# Tuning a nanobody against zebrafish Lrrc39

The starting design was a 123-residue nanobody with no reliably predicted placement on its target, leucine-rich repeat-containing protein 39 (Lrrc39) from Danio rerio. Nothing was tested at the bench: all structures and binding effects here were computed.

Target sequence: MTGVTVCCGTVNSIKALWETRIKKTKDDLKKEKEQKDRRAVGRLTGAWEDRIILAKLKEKIVTEEGRVILRIEKEEWKTLPPALVQLSQIQEWQLHRIGLQRIPRFISSFQSLIVLDLSRNSVTEIPKEIGKLTRLRELLLSYNRVSYVPEELGCCENLEKLELAMNRDLDELPTQLSNLKKLSHLDLSMNQFTTIPDCVVNLPSLEWLDMGSNILETLPDNIHRMEKLHTLWLPRNELEYLPDNISRMKSLDTLVLSKNKLRDIPPLMEGMSNLRFVNFRDNPLTYDVTLPDLNEDVEEEENDREMFGREFMNFYIQEARKRGSQNFTSVLNVMLEGVSETA

Starting nanobody: EVQVVESGGGLVQPGGSLRLSCAASGFTFSRYSYTMAWYRQAPGNQHERVAIITSGGSTNYPDSVKGRFTISRDNAKNTGYLQMNSLKSEDTAVYYCAARYWGEGYRPEYDYWGQGTQVTVSS

Predicted structure:
Amino acid sequence: MTGVTVCCGTVNSIKALWETRIKKTKDDLKKEKEQKDRRAVGRLTGAWEDRIILAKLKEKIVTEEGRVILRIEKEEWKTLPPALVQLSQIQEWQLHRIGLQRIPRFISSFQSLIVLDLSRNSVTEIPKEIGKLTRLRELLLSYNRVSYVPEELGCCENLEKLELAMNRDLDELPTQLSNLKKLSHLDLSMNQFTTIPDCVVNLPSLEWLDMGSNILETLPDNIHRMEKLHTLWLPRNELEYLPDNISRMKSLDTLVLSKNKLRDIPPLMEGMSNLRFVNFRDNPLTYDVTLPDLNEDVEEEENDREMFGREFMNFYIQEARKRGSQNFTSVLNVMLEGVSETA
Amino acid sequence: EVQVVESGGGLVQPGGSLRLSCAASGFTFSRYSYTMAWYRQAPGNQHERVAIITSGGSTNYPDSVKGRFTISRDNAKNTGYLQMNSLKSEDTAVYYCAARYWGEGYRPEYDYWGQGTQVTVSS
Repeated sequence: MTGVTVCCGTVNSIKALWETRIKKTKDDLKKEKEQKDRRAVGRLTGAWEDRIILAKLKEKIVTEEGRVILRIEKEEWKTLPPALVQLSQIQEWQLHRIGLQRIPRFISSFQSLIVLDLSRNSVTEIPKEIGKLTRLRELLLSYNRVSYVPEELGCCENLEKLELAMNRDLDELPTQLSNLKKLSHLDLSMNQFTTIPDCVVNLPSLEWLDMGSNILETLPDNIHRMEKLHTLWLPRNELEYLPDNISRMKSLDTLVLSKNKLRDIPPLMEGMSNLRFVNFRDNPLTYDVTLPDLNEDVEEEENDREMFGREFMNFYIQEARKRGSQNFTSVLNVMLEGVSETA
Repeated sequence: EVQVVESGGGLVQPGGSLRLSCAASGFTFSRYSYTMAWYRQAPGNQHERVAIITSGGSTNYPDSVKGRFTISRDNAKNTGYLQMNSLKSEDTAVYYCAARYWGEGYRPEYDYWGQGTQVTVSS
């Protein structure tokens, strides 16, 4: 019974499948118990080793501001020993550069976990048992080898921050991710996404999204449904167009689009009053536009105007509108094309 | 010293088929994460991505070739393929294979382009 997953049932409407599995699970648990009993003989000789390992793990526990933290860094732990379950009151795992290859299934015993930081390891799989961590607020798995995110992550109803940057085989997410009602920070940079998944667009509380260094060719037409998104990082993709509905993203404050394949800027973006920081550098924009030189002595302000800001965007839109009504004329687009061929 | 080399281009009649190959050296497909894409360039045009297969195995195609082109790979042979069916005169271009390889590093970029192979579709 305890081995049967019961969380996240809202996204799974398969009562008939669970009925069948419950019946078979009782048989499987009996067999598992029998196997564990056979291993008990070996455990008599290994009990000393478990005590040594547990003592070593207790040395890694720190208390900071009322939180009990397991902190291990730059020490090899390819797997975590089952003895760790005896410390199930730990509220944070901060396990960096330890070579961890798997998140153990016994993670479900750590019901007090708020932060699971496994950045810069070799984790290949997030176990479905992650869904039992209903108090989890932060899951940090950047710089790992995760290629699949289980649907049960959608059961972590208190999750606020999810980082999966640099998981080089990651290219899709389960639809159940949209069940994360409190998720406000999502880092999917340096992966293999070819689109922004629908489940990401449907995250109701998302405020910050990084999908830089992916393989995005387009953005979804319904991107404006991301009503709370104020920061969107999309540098180093292959975007050729922006959907007109991007102009309806009323909360958007920061939009980074550098090093894409954009040929044009949607004119309706001129009306985006909350957009304060926008970056179109290194795109093959159709028109070559230079901002007027206002002051030769204020180089710092000049650089800011050329690299970022709505002033460039608005000036480009105005010039494109002007030149479009006079028929297209020779507009050099060559410099941005050269950059994409050298990459 | 990673290299990719395209082959399999040629002259074909409309409605015909070709299979392009992308042979890789300097890394092993089965050992490392990689993404492969095919681009084409007709005279005077920008590169157009016509197929991509990600390291996770997902594929994507633009509408202009969807249903006609299929990207695949054979990790044992360090080779990727582009199967092009129902070819049209609009498909005439130089086709390039591009590969992103993650080796022991952690920065994912398109690092390697082939020299291209000509595909000509003429009636």

Residues are numbered sequentially along each chain, without an antibody numbering scheme. All mutations were in the nanobody, whose binding loops are CDR1, CDR2 and CDR3.

## 1. Positions 31, 35 and 60

The first mutant combined R to S at position 31 and T to A at position 35, both in CDR1, with N to R at position 60 in CDR2. The original residues had no assignable contacts. The calculation rated the mutant as poorly as the start. It still lacked a dependable placement and was set aside.

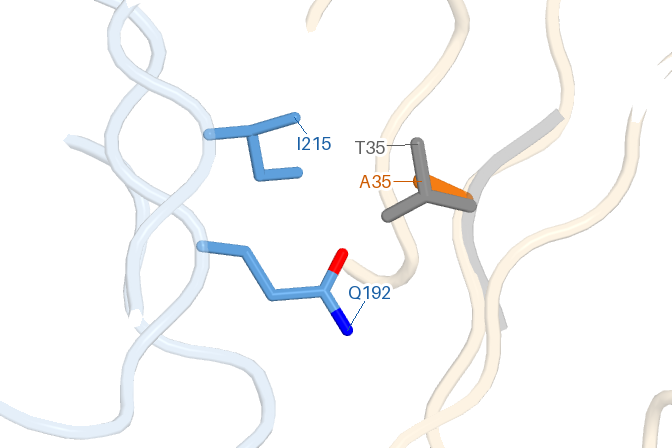
T to A at position 35, with the old binder overlaid on the new pose, the old side chain gray, the new one orange, and target Q192 and I215 blue. Throughout, dashed lines are the polar contacts of just the one model drawn; some don't hold up in repeat predictions, and the text doesn't count them.

## 2. Positions 35 and 101

T to A at position 35 was next paired with Y to P at position 101 in CDR3, again with no known contacts to lose. The predicted interaction was equally poor, but this mutant became the parent sequence, the base for further mutations. Its placement remained too uncertain to interpret.

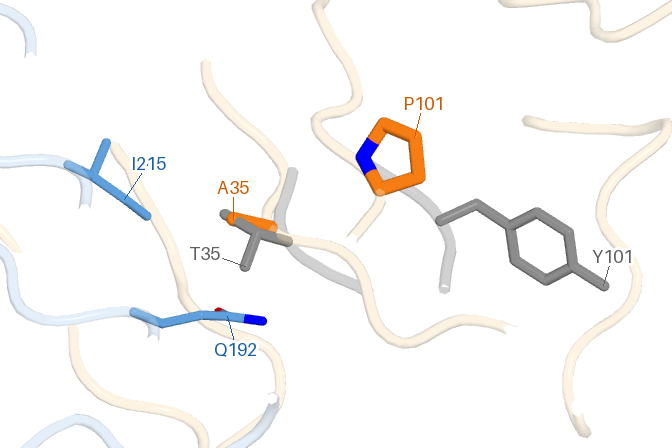
T to A at position 35 and Y to P at position 101, with target Q192 and I215.

## 3. Position 99

A to T at position 99 altered a CDR3 residue with no established partner. The modelled interaction stayed just as poor. No credible pose emerged, and the parent sequence was kept.

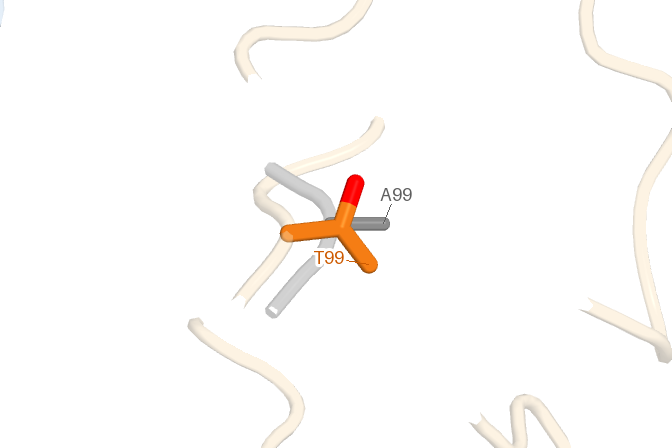
A to T at position 99, with no target residue near enough to draw.

## 4. Position 56

G to K at position 56 put a long, positively charged side chain into CDR2, where the glycine had no assignable contacts. The modelled interaction got far stronger, and this mutant became the parent sequence.

The nanobody now had a defined pose. Its K56 formed salt bridges with target D171 and E172, lay against D169 and D171, and hydrogen-bonded to the backbone of S147. A flexible cation suits such a cluster of carboxylates, and it probably anchored the loop.

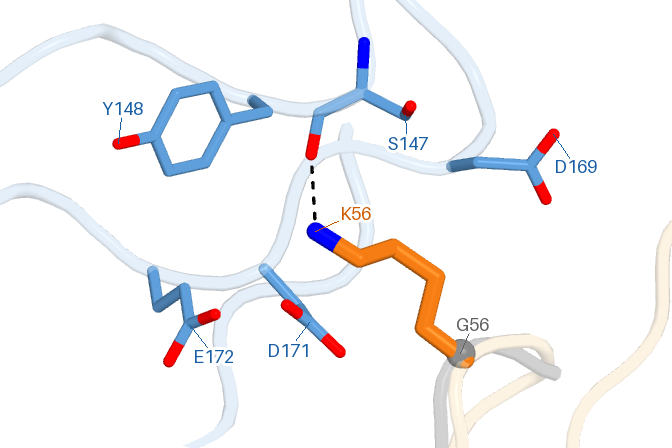
G to K at position 56, with the old binder overlaid on the new pose beside target S147, Y148, D169, D171 and E172.

## 5. Positions 56, 101 and 106

This mutant carried K to G at position 56, P to Y at position 101 and Y to F at position 106. In the parent sequence, K56 held the acidic patch, P101 had no steady partner, and Y106 in CDR3 grazed target M166. The calculation strongly disfavored the combination, and it was dropped.

G56 only brushed target D171, and neither Y101 nor F106 made lasting contact. Binder E104 gained a salt bridge with target R168, while binder R107 lost its hydrogen bond to target S213. Removing the lysine was the likeliest cause, given its effect alone.

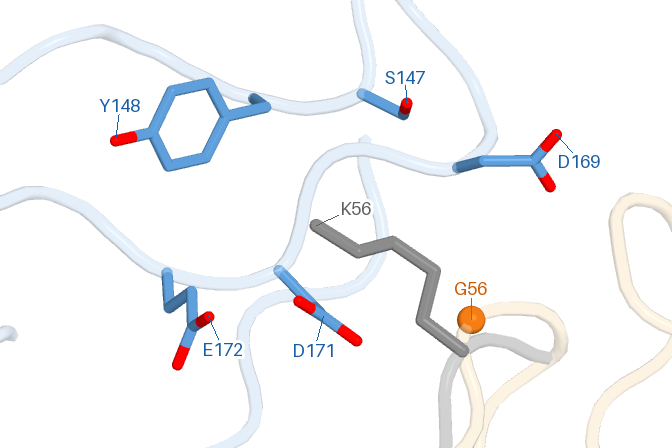
K to G at position 56, with target S147, Y148, D169, D171 and E172.

## 6. Positions 56, 99 and 101

Here K to G at position 56 and P to Y at position 101 came with A to T at position 99. Of the old residues, only K56 steadily engaged the target. The set was expected to reduce affinity and was not kept.

The pose shifted, leaving G56 skimming target D169 and D171, with T99 and Y101 unengaged. Binder S58 and Y106 settled against target D171 and M190, respectively, but binder R107 lost its bond to S213 and binder E109 its salt bridge to R236. The new packing apparently could not replace the lost charge pairs.

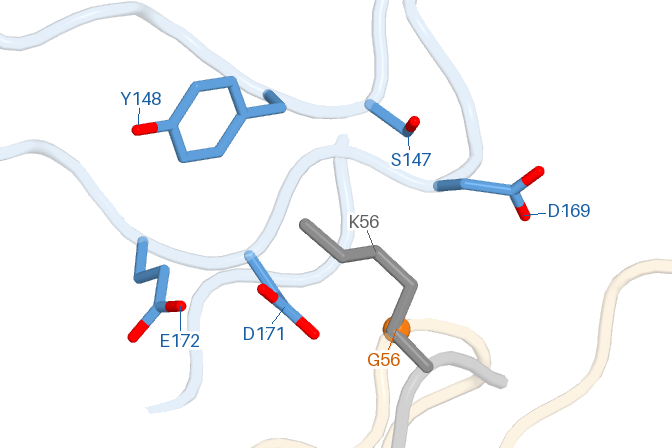
K to G at position 56, beside target S147, D169, D171 and E172.

## 7. Positions 56, 60 and 101

N to K at position 60 joined K to G at position 56 and P to Y at position 101. Binder N60 had rested on target T194, K56 on the acidic patch, and P101 on nothing consistent. The modelled interaction got far weaker, so the parent sequence stood.

No trustworthy pose remained. A lysine elsewhere in CDR2 did not substitute for K56 in this combination, suggesting that the location of the charge mattered.

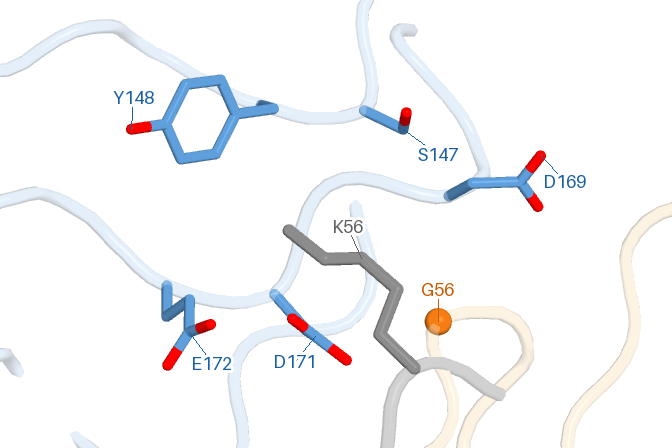
Target S147, D169, D171 and E172 around K to G at position 56.

## 8. Positions 56, 62 and 101

The framework mutation P to A at position 62 accompanied K to G at position 56 and P to Y at position 101. Unlike the salt-bridged lysine, neither proline had a stable target contact. The combination was predicted to be harmful and was discarded.

A62 and Y101 found no steady partners, and G56 scarcely reached target D171. Binder S58 leaned on D171, while binder Y106 met target M190 and replaced binder R107 as a hydrogen-bond partner of S213. The missing lysine again seemed responsible, although the contacts did not explain why the penalty varied among these glycine mutants.

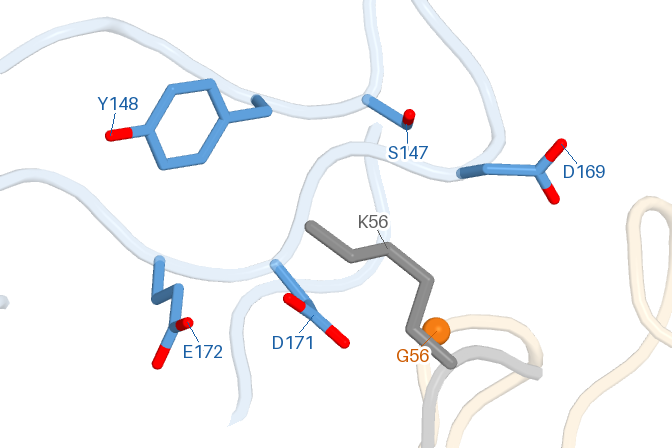
K to G at position 56, near target S147, Y148, D169, D171 and E172.

## 9. Positions 31 and 107

R to S at position 31 was combined with R to W at position 107. Binder R31 had grazed target R168, and binder R107 had hydrogen-bonded to target S213 while sitting near the like-charged R236. Predicted affinity hardly moved, and the parent sequence stayed.

W107 lay against target M190, N191 and S213. S31 still grazed target R168, which gained a backbone hydrogen bond from binder S33 and a salt bridge from E104. However, binder N60, W102 and E109 lost their respective contacts with target T194, I215 and R236. Gains and losses plausibly cancelled.

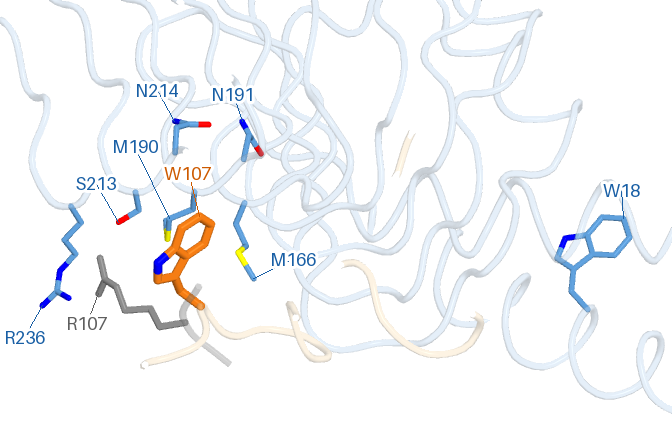
R to W at position 107, with target residues including M190, N191, S213 and R236.

## 10. Positions 105 and 107

CDR3 received G to Y at position 105 and R to Y at position 107. The glycine had no regular partner, and the arginine bonded to target S213 near R236. The pair was expected to enhance affinity, and the mutant became the parent sequence.

Y105 packed against target Y143, Y107 against target M190, and binder R100 against target I215. Covering these surfaces with aromatic rings may have helped, as may easing repulsion from R236, but neither mutation could be credited alone.

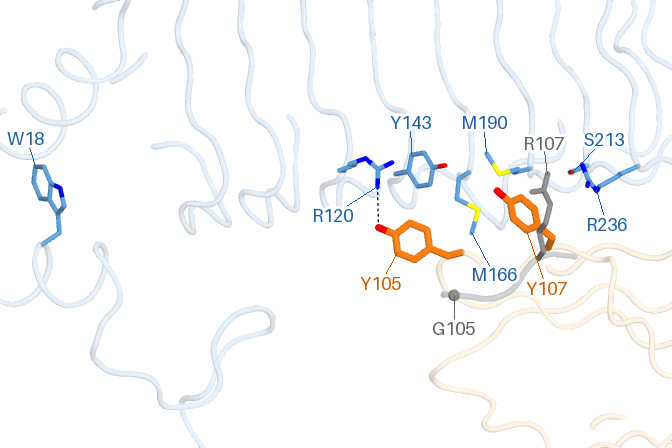
G to Y at position 105 and R to Y at position 107, with target residues including Y143, M190, S213 and R236.

## 11. Positions 31 and 105

R to S at position 31 came with Y to G at position 105, replacing residues that brushed target R168 and rested on target Y143, respectively. The modelled interaction probably got weaker, and the mutant was not adopted.

G105 had no steady contact, while S31 made a backbone hydrogen bond to target R168. Binder R100 traded its contacts with target I215 and E238 for a bond to the N214 backbone. Binder P108 met target M190 and S213, and binder N60 left T194. Lost ring packing or the lost E238 salt bridge might have contributed.

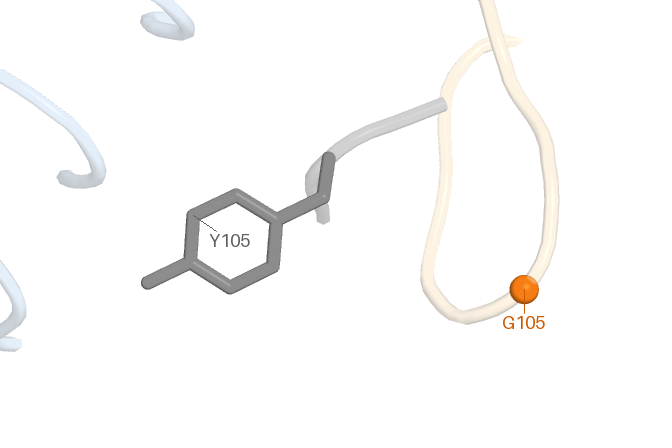
Y to G at position 105, with the old binder overlaid on the new pose and no target residue within drawing range.

## 12. Positions 101, 105 and 107

This mutant combined P to Y at position 101, Y to G at position 105 and Y to R at position 107. P101 had been unengaged, while the tyrosines touched target Y143 and M190. The mutations were predicted to be harmless, without a gain, so the parent sequence remained.

G105 grazed target M166, and Y101 and R107 made no persistent contact. The contacts did not explain why losing both rings cost so little. Y101 may have compensated by changing the loop's shape.

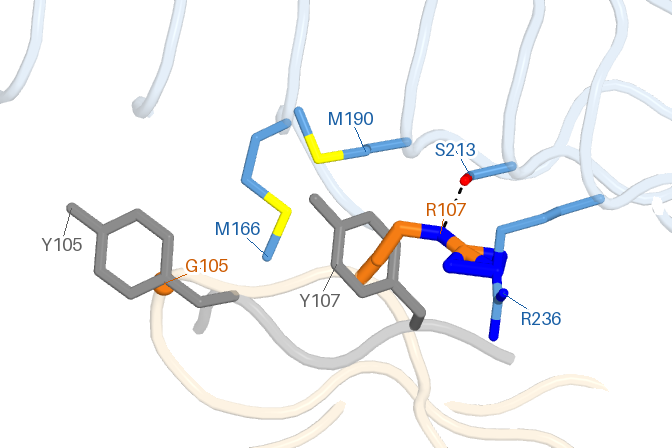
Y to G at position 105 and Y to R at position 107, with the old binder overlaid on the new pose near target M166, M190, S213 and R236.

## 13. Position 62

P to K at position 62 replaced a framework residue that lightly touched target E217. The calculation was essentially indifferent, and the proline was retained.

K62 formed salt bridges with target E217 and E240, but binder S33 lost its hydrogen bond to target D169, and binder Q46 lost its hold on target R263. Those losses, or the cost of stripping water from charged groups, may have offset the new bridges.

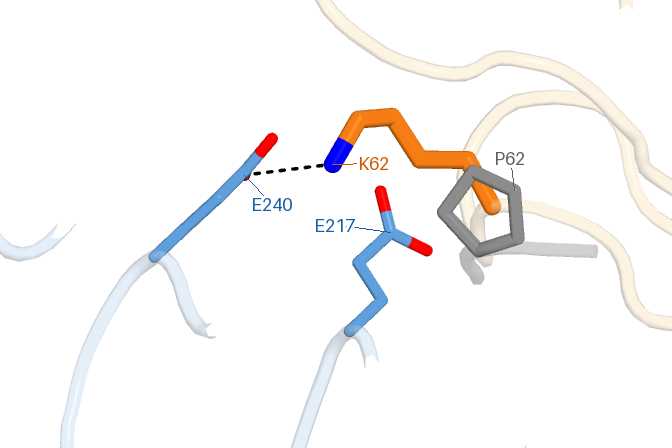
P to K at position 62, with target E217 and E240.

## 14. Position 105

Y to D at position 105 exchanged the ring lying on target Y143 for a short acid. Expected affinity was about the same, and the parent sequence was kept.

D105 found no steady partner. Binder R31, R100 and W102 gained backbone-mediated hydrogen bonds with target R168, N214 and N191, respectively, while K56 lost its bridge to target E172 and N60 its contact with T194. The ring therefore appeared dispensable when other contacts adjusted.

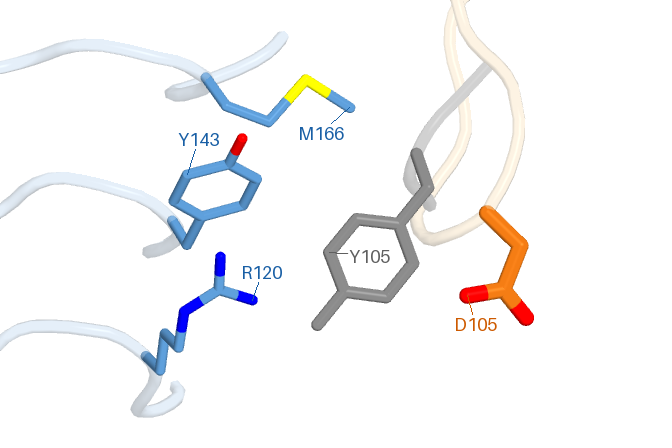
Y to D at position 105, with target R120, Y143 and M166.

## What this target wants from a binder

The best design was mutant 10, which the calculation favored far above the start, with moderate confidence in its interface. It carried T to A at position 35, G to K at position 56, Y to P at position 101, G to Y at position 105 and R to Y at position 107.

Final nanobody: EVQVVESGGGLVQPGGSLRLSCAASGFTFSRYSYAMAWYRQAPGNQHERVAIITSKGSTNYPDSVKGRFTISRDNAKNTGYLQMNSLKSEDTAVYYCAARPWGEYYYPEYDYWGQGTQVTVSS

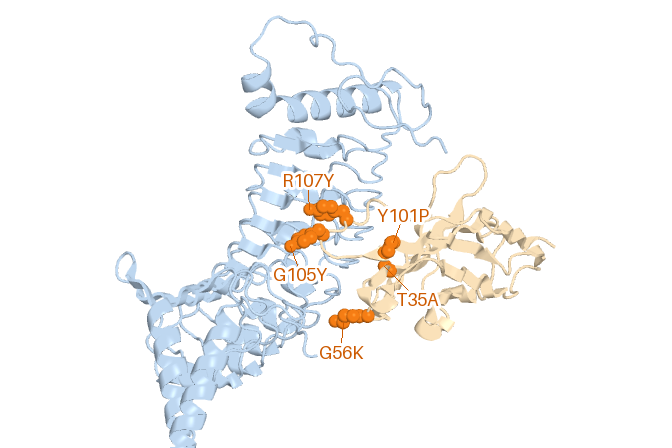
The whole final complex, with the target pale blue, the binder pale orange and side chains that differ from the start as orange spheres.

Above all, the predictions favored lysine at binder position 56, facing target D169, D171 and E172. Small hydroxyl side chains at binder S33, T54, S55 and S58 supported it by hydrogen-bonding to D169, D171 and Q192.

Other modelled contacts were never tested by mutation. Binder R49 paired with target E217 and E238, binder R100 with E238, and binder E109 with R236. Binder Y39 and Q46 hydrogen-bonded to target E238 and R263, respectively, while I52 covered target I215 and W102 lay on target R168 and Q192.

Tyrosines at binder positions 105 and 107, against target Y143 and M190, were favored as a pair, though neither appeared essential. The predictions argued against giving up K56, and against assuming that extra salt bridges or larger rings help when contacts elsewhere are lost in exchange.